Shaping a minibinder against a winged helix protein

The starting design is a helical minibinder of 93 residues, modelled with its first, second and fourth helices against a bacterial winged helix DNA-binding protein.

The target sequence is MNRAVFRRLAERGFGDVDVASRHIFPHLRPGGTRLTEIAERADLTKQAVGYLVDALESRGYVERVPDPTDRRAKLVRWTERGLEQDRIAMESFADTERRWAEALGPGEVAKLREVLERLADYLEEQTQGARGR

The starting binder is SFSFEDVAEIIKMAKDYRDIRKEVYEEKAKENGKDEEEAKELAALIAAAFLGIISELLASLLSGSSSEEIKEEALEDGEDPATYVIKKLAQLQ

Structure prediction before any mutation:
């Protein structure tokens, strides 16, 4: 996360969000996500993920809950405080388009977004059709 | 050093990131008994965050040593590396 996002979070009372968030938050599903899945998606060891999750949990941004499908396993999920700071981060990401429109022109940014969204759809189709998994 | 395959992967990851976060916010709105207007507001926010998510993922990728040439070019233009790469992609279209 860049300095502008961290500054905005600090101004609203979330100054203890740090770089650990970019390794954990992207992978948190609605019902929660196992540490092993987070480790696979983030390309980190389970031990490293556990350390990062401990830090975020101690600050109240995430929580560990029992996996309803396997009581021996835990899921990591958002808390209400975690979702409150995440909305602020999303607002900052949305301001990125406005900043780029000031630098590149609003028409160019709109074209870029449209092209990248179509490319993402194309790549998703190719993965589903080409790999057979 | 920086390839189209790297860009394609970042775009795919950004779409997954956005889609997962949309599901999180939609589920939360339903749990809180929020109405249709709250869901629209959250959907608009998430849609407007797509380029910002790509920028964040690019910044993470470009923090590695293999991106030094791109960092130098961005510095000459007075821009951060992620914004520089996005502008170059826009010029290719």
């Amino acid at each position: 996360m860049n300095r502008a996002v961290f500054r905005r979070l600090a101004e609203r009372g979330f100054g203890d969000v740090d770089v650990a968030s970019r390794h954990i938050f992207p992978h948190l599903r609605p019902g929660g996500t196992r540490l092993t899945e987070i480790a696979e998606r983030a390309d980190l060891t389970k031990q490293a993920v556990g350390y990062l999750v401990d830090a975020l949990e101690s600050r109240g941004y995430v929580e560990r809950v029992p996996d309803p499908t396997d009581r021996r396993a835990k899921l990591v999920r958002w808390t209400e405080r975690g979702l409150e700071q995440d909305r602020i981060a999303m607002e900052s990401f949305a301001d990125t388009e406005r900043r780029w429109a000031e630098a590149l022109g609003p028409g160019e940014v709109a074209k870029l977004r449209e092209v990248l969204e179509r490319l993402a759809d194309y790549l998703e189709e190719q993965t589903q059709g080409a790999r057979g998994r | 050093s920086f390839s189209f395959e790297d860009v394609a992967e970042i775009i795919k990851m950004a779409k997954d990131y956005r889609d997962i976060r949309k599901e999180v916010y939609e589920e939360k709105a339903k749990e809180n008994g929020k109405d249709e207007e709250e869901a629209k507001e959250l959907a608009a926010l998430i849609a407007a965050a797509f380029l910002g998510i790509i920028s964040e993922l690019l910044a993470s990728l470009l923090s590695g040593s293999s991106s030094e040439e791109i960092k130098e070019e961005a510095l000459e233009d007075g821009e951060d590396p992620a914004t520089y790469v996005i502008k170059k992609l826009a010029q290719l279209q």

The binder's first helix runs past the target's R29 and P30 loop, with binder R21 forming a salt bridge to target D86. The second helix lies across the target's M90, F93 and W100, and the fourth meets W100, L104 and L112. All the structures here, and all verdicts on whether binding rises, falls or holds steady, come from computation rather than experiment. Substitutions are always in the binder, and each variant is built on and compared with the working design, the best one so far.

Does V24I/V85F favour or disfavour binding? It is predicted to do neither. Isoleucine keeps valine's contacts with the target's R29, P30 and W78 and extends to L83, while position 85 has no lasting contact with either side chain. The extra bulk brings no evident benefit, so the starting design stays.

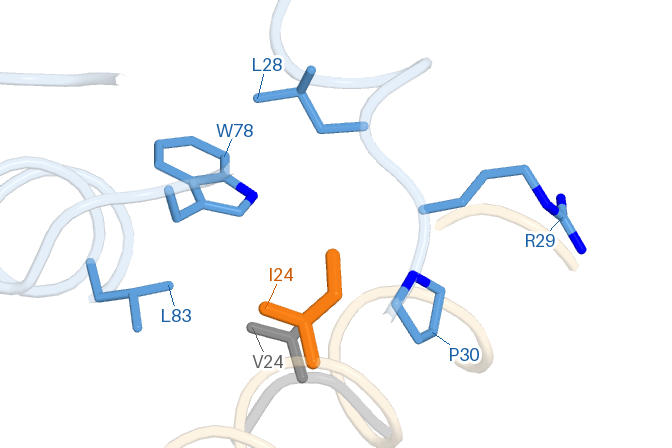
V24I beside the target's R29, P30, W78 and L83, with the old side chain gray, the new one orange and target residues blue. Here and below, any dashes link polar atoms that lie close in one sampled model; a bond that most other predictions lack is treated as absent in the text.

Does binding get worse or better with I20N/T83L? Better, the prediction says. I20 simply rested against the target's R29, whereas asparagine keeps that contact and hydrogen bonds to the backbone of P26 and L28. Exposed loop backbone is a natural partner for a small amide. On the fourth helix, leucine touches the target's W100 as threonine did and also reaches L104. Either substitution could account for the gain, and both enter the working design.

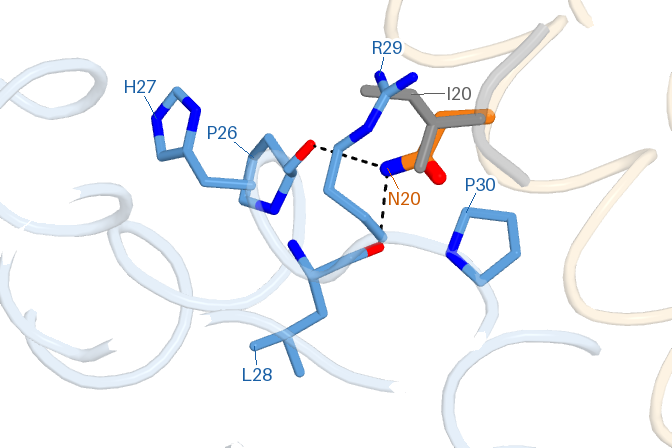
I20N and the target's P26 to P30 stretch.

Does E23D/L45F loosen the binder's hold? Yes, the predicted hold is weaker. The shorter acid still touches the target's P30, and phenylalanine meets M90 and E91 just as leucine did. Elsewhere, binder Y25 loses a hydrogen bond to the backbone of target L83, while binder K12 gains one to T127. These contacts offer no clear explanation, and the pair is dropped.

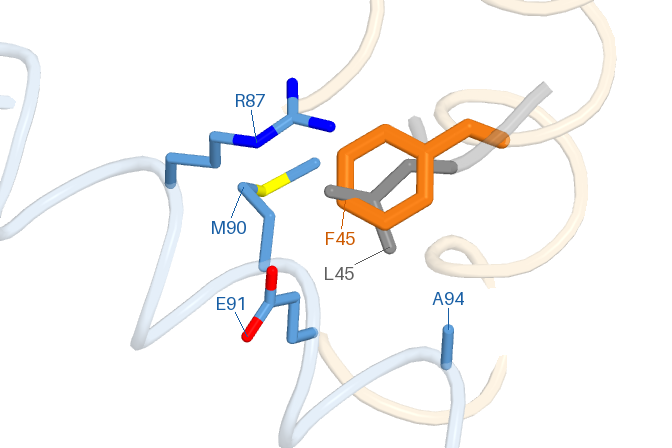
L45F among the target's R87, M90, E91 and A94.

Is E23A/E56L a favourable change? No, it is predicted to be strongly unfavourable. Alanine still meets the target's P30, and leucine keeps F93 and adds R22. However, binder R21, I53 and S55 lose contact with M90, F93 and W100 respectively, though new contacts form elsewhere. Replacing an acid with a hydrocarbon beside target R22 may be a poor trade, but two acids go at once, so the cause is uncertain. Neither substitution is kept.

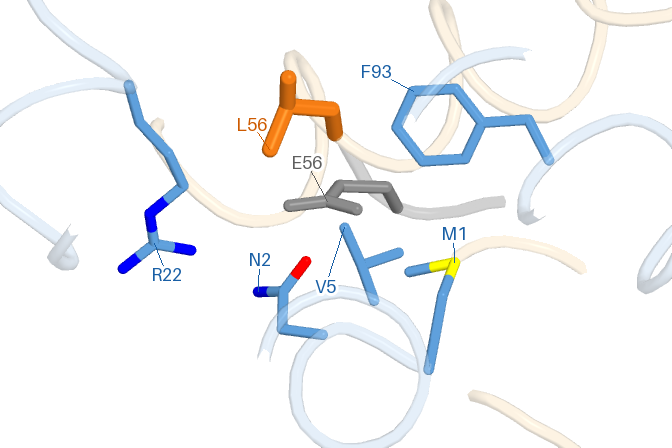
E56L with the target's M1, N2, V5, R22 and F93.

Suppose S55Y/L83W were present: would this be a poorer binder? Yes, a poorer one in the model. Both rings keep contact with the target's W100, with tyrosine adding N2 and tryptophan adding L112. Meanwhile, binder I86 and L89 lose the target's L116 and L119. Two large rings around W100 may crowd the fourth helix out of its fit, and the working design stands.

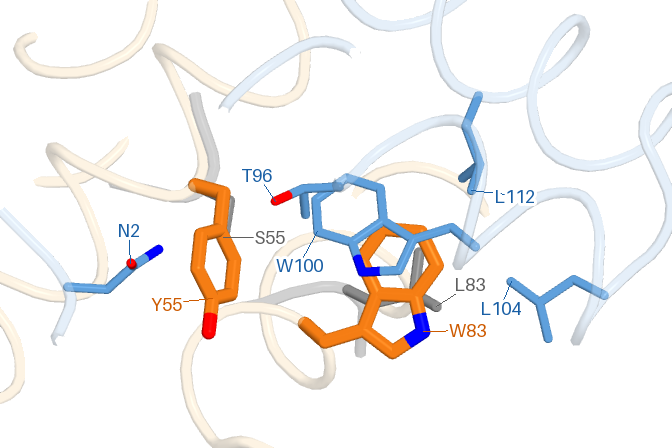
L83W and S55Y around the target's W100, with N2, T96, L104 and L112.

Which way does I11Y/E56V shift affinity? Sharply downward, by prediction, and the binder can no longer be placed reliably on the target. Before the change, I11 touched the target's A120 and E56 touched F93. Tyrosine may be too large for the first site, and position 56 again loses its acid, but there are no trustworthy new contacts to check either idea against. The variant is discarded.

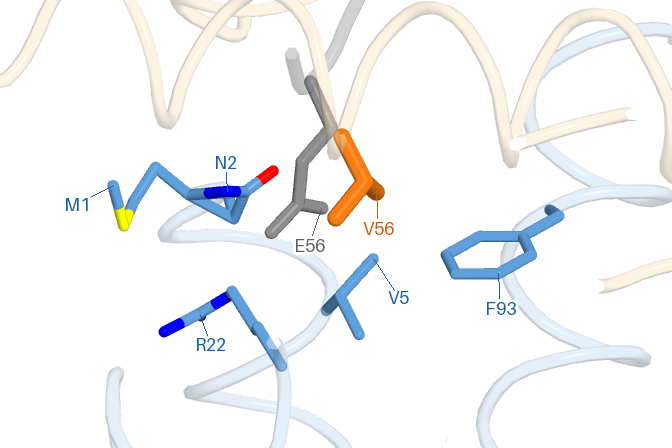
E56V near the target's M1, N2, V5, R22 and F93.

Does N20L/E38Y help or hinder binding? It is expected to hinder it. Leucine lies against the target's H27, L28 and R29 but cannot make asparagine's hydrogen bonds to the backbone. E38 only grazed target R87, and tyrosine finds no stable partner. Binder K15 also loses its salt bridges to D121 and E124. The result fits a preference for an amide at position 20, without isolating it, and N20 stays.

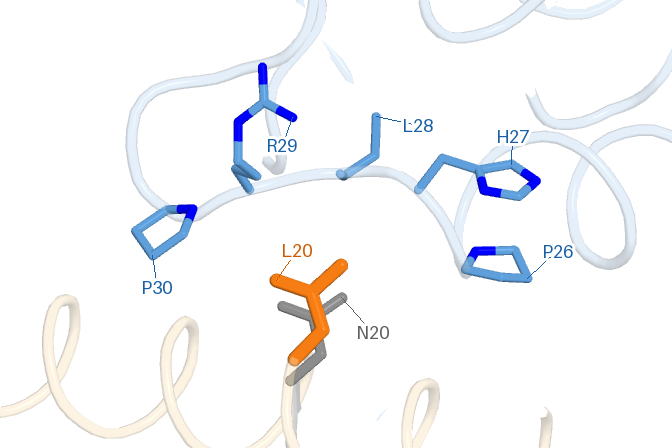
N20L along the target's P26, H27, L28, R29 and P30.

Is binding worse or better with K28E/S60D? Most likely better, going by the model. Position 28 still touches the target's L83, and reversing its charge adds a salt bridge to R87. S60 had no persistent contact, but aspartate pairs with the target's R3 and R22. Both acids face arginines, which plausibly outweighs the loss of binder K15's bridge to D121 and Y25's bond to the L83 backbone. The working design takes both.

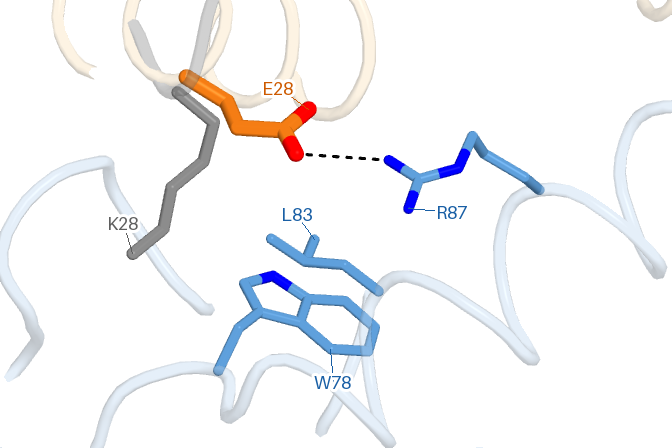
K28E beside the target's W78, L83 and R87.

Does A48P/L51Q reduce how well the binder holds on? Yes, the predicted hold falls steeply, and no dependable bound arrangement emerges. A48 only brushed the target's F93, A94 and E97, while L51 sat among E97, W100 and R113. Proline tends to disrupt a helix, and glutamine puts a polar group where leucine covered a tryptophan. Either could be responsible, and neither goes forward.

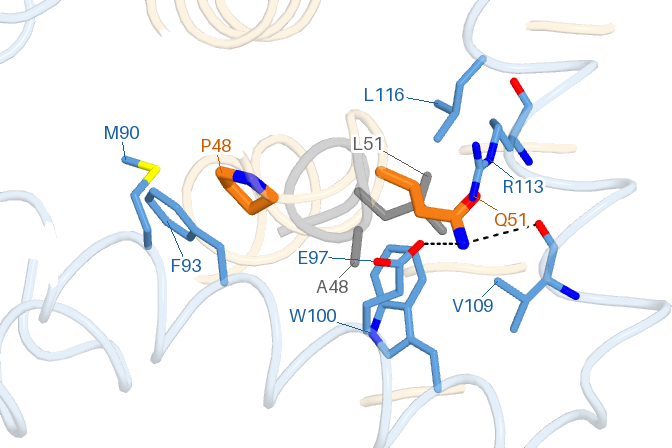
L51Q and A48P facing the target's M90, F93, E97, W100, V109, R113 and L116.

Would E27M/I54T be favourable for binding? No, it is computed to be unfavourable. Methionine touches the target's P30 as glutamate did. Threonine, smaller and more polar than isoleucine, gives up the contact with target L116, and binder R21 slips off F25. Thinner hydrophobic cover on the second helix is a possible cause, and the working design is unchanged.

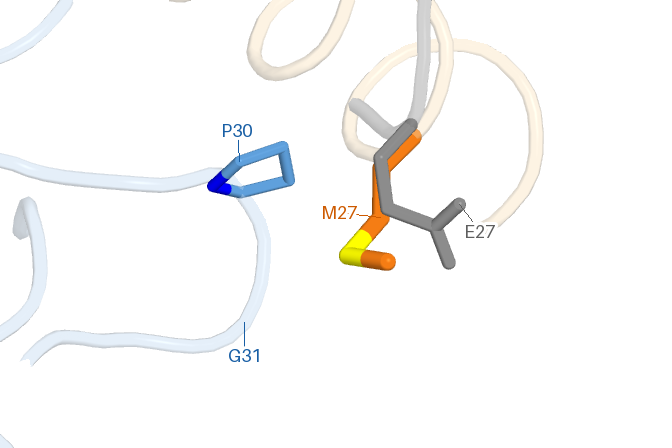
E27M next to the target's P30 and G31.

With R18E/L51F in place, would the binder be any poorer? No, it is predicted to be about as good as before. Reversing the charge at position 18 swaps a salt bridge with the target's E117 for one with R113. Phenylalanine keeps leucine's partners, adds V109, L112 and L116, and hydrogen bonds to E97 through its backbone. Binder K12, K15 and F50 lose contacts, which may offset those gains. A ring seems to fit at 51, but the pair is not adopted.

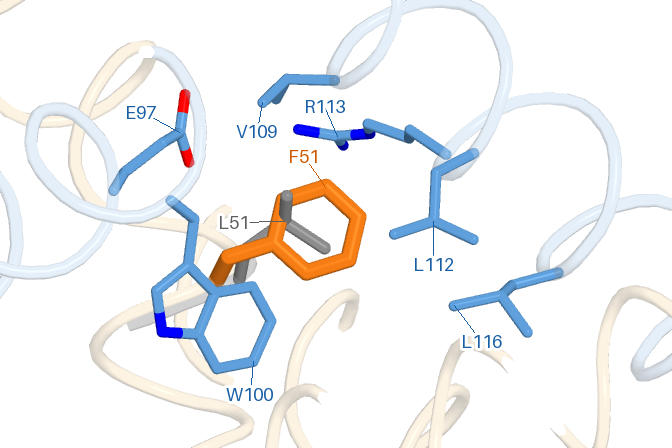
L51F among the target's E97, W100, V109, L112, R113 and L116.

In which direction does E28P/A90I move affinity? Downward, according to the prediction. Proline gives up both the contact with target L83 and the salt bridge to R87, and it may distort the first helix, where binder I11 and V24 also lose contacts. Isoleucine rests on the target's V115, which alanine only skimmed, but that apparently does not compensate. E28 and A90 remain.

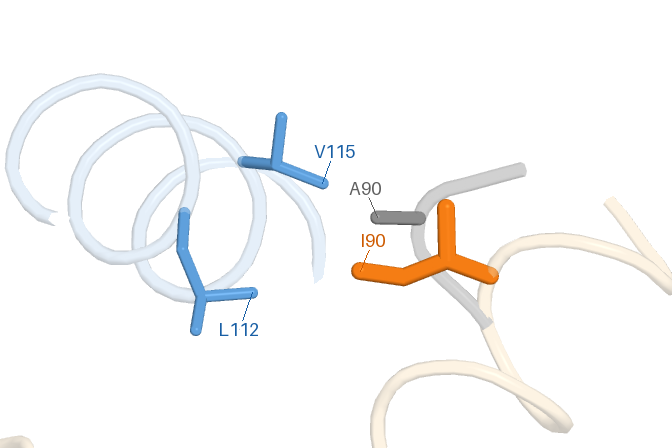
A90I beside the target's L112 and V115.

Does N20Y/R21Y favour or disfavour binding? It is predicted to disfavour it heavily, and the binder shifts on the target. Y20 touches the target's P26 and W78 but loses asparagine's bonds to the backbone. Y21 manages a hydrogen bond to D86, yet lacks arginine's salt bridge and its bond to the F25 backbone. Binder V24 also leaves P30 and W78. These neighbouring polar residues seem to position the first helix, and both are retained.

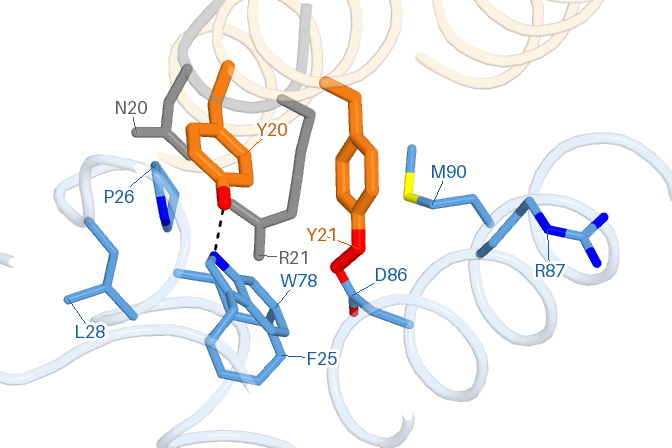
R21Y and N20Y with the target's F25, P26, L28, W78, D86, R87 and M90.

Does binding come out worse or better with A8K/N32K? Better, in the model. Alanine hardly reached the target's L123, whereas lysine, with its long hydrocarbon stem, lies against it. N32 had no regular partner, and lysine there forms a salt bridge with target E80. Binder K15 also regains its bridge to D121, although I54 loses L116. Added reach at both ends of the first helix may explain the gain, and both lysines join the working design.

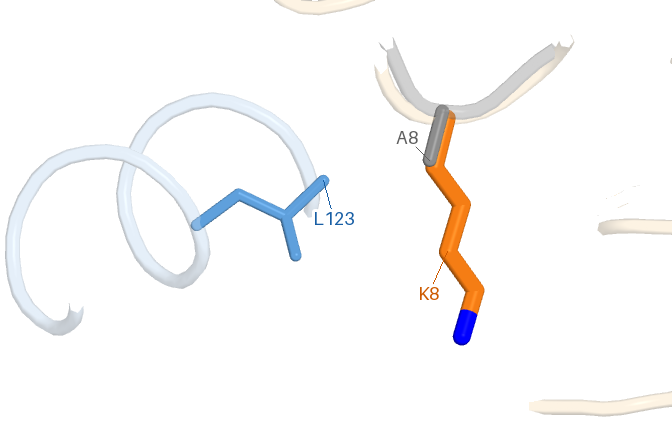
A8K next to the target's L123.

Does A49S/S55A weaken the hold on the target? No, the predicted hold is essentially unaffected. Serine at 49 only grazes the target's M90, F93, A94 and E97, as alanine did, and alanine at 55 keeps serine's contact with W100. Binder Y17 loses M90 without apparent cost. Both sites seem to tolerate either small residue, and the working design stays as it is.

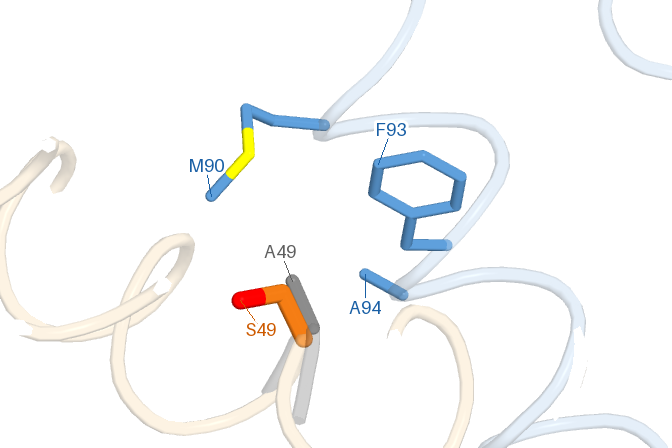
A49S facing the target's M90, F93 and A94.

Is R21Y/K87L a favourable change for binding? No, the model finds it unfavourable. Leucine settles against the target's L104 and L112, which lysine scarcely reached. Tyrosine hydrogen bonds to the backbone of target L83 and R87, but again forfeits the D86 salt bridge and the F25 backbone bond. Binder Y25 loses its bonds to D86 and R87 too. Both variants carrying R21Y fare worse, which points to arginine's value without proving it, and this pair is left behind.

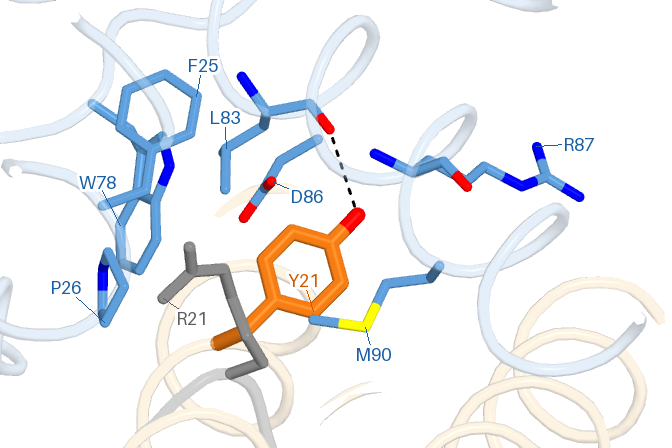
R21Y among the target's F25, P26, W78, L83, D86, R87 and M90.

Suppose the binder carried A49S/D80E: would it bind more poorly? No, it is expected to bind about as well. S49 again makes only glancing contact. D80 barely reached the target's W100, while the longer glutamate hydrogen bonds to it and forms a salt bridge with R99. The contacts do not explain why this yields no gain, and the variant is not taken up.

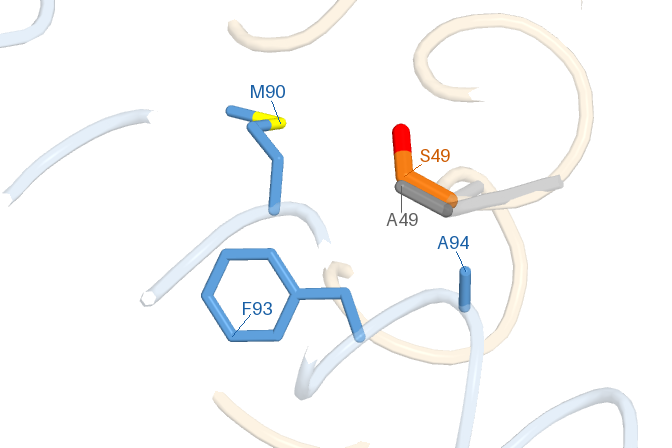
A49S near the target's M90, F93 and A94.

The best design overall carries A8K/I20N/K28E/N32K/S60D/T83L. It is predicted to bind far better than the start, with a confidently modelled interface.

Its sequence is SFSFEDVKEIIKMAKDYRDNRKEVYEEEAKEKGKDEEEAKELAALIAAAFLGIISELLADLLSGSSSEEIKEEALEDGEDPALYVIKKLAQLQ

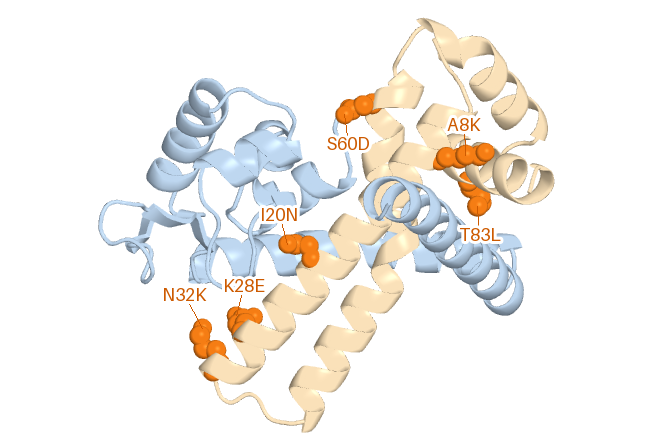
The whole final complex, with the target pale blue, the binder pale orange and the side chains that differ from the start as orange spheres.

What does this target want from a binder? Since substitutions came in pairs, the lesson for any single position is an inference. On the first helix, the predictions favour a small amide at 20 for the target's loop backbone, arginine at 21 for D86 and the F25 backbone, and tyrosine at 25 bonding to D86 and R87. Around that core they favour complementary charges: E28 for the target's R87, K32 for E80, and E56 and D60 for the basic patch of R3 and R22. Lysine at 8 supplies the length to reach L123.

The target's W100 and nearby leucines call for hydrophobic partners, with leucine or perhaps phenylalanine at binder position 51, leucine at 83 and isoleucine at 86, while small residues suffice at 49 and 55. The predictions argue against prolines in the contacting helices, tyrosines at 20 and 21, hydrophobic replacements for N20 or E56, and large rings at 55 and 83 together. They favour side chains matched in size and charge to the surface opposite, and extra contacts alone are often not enough.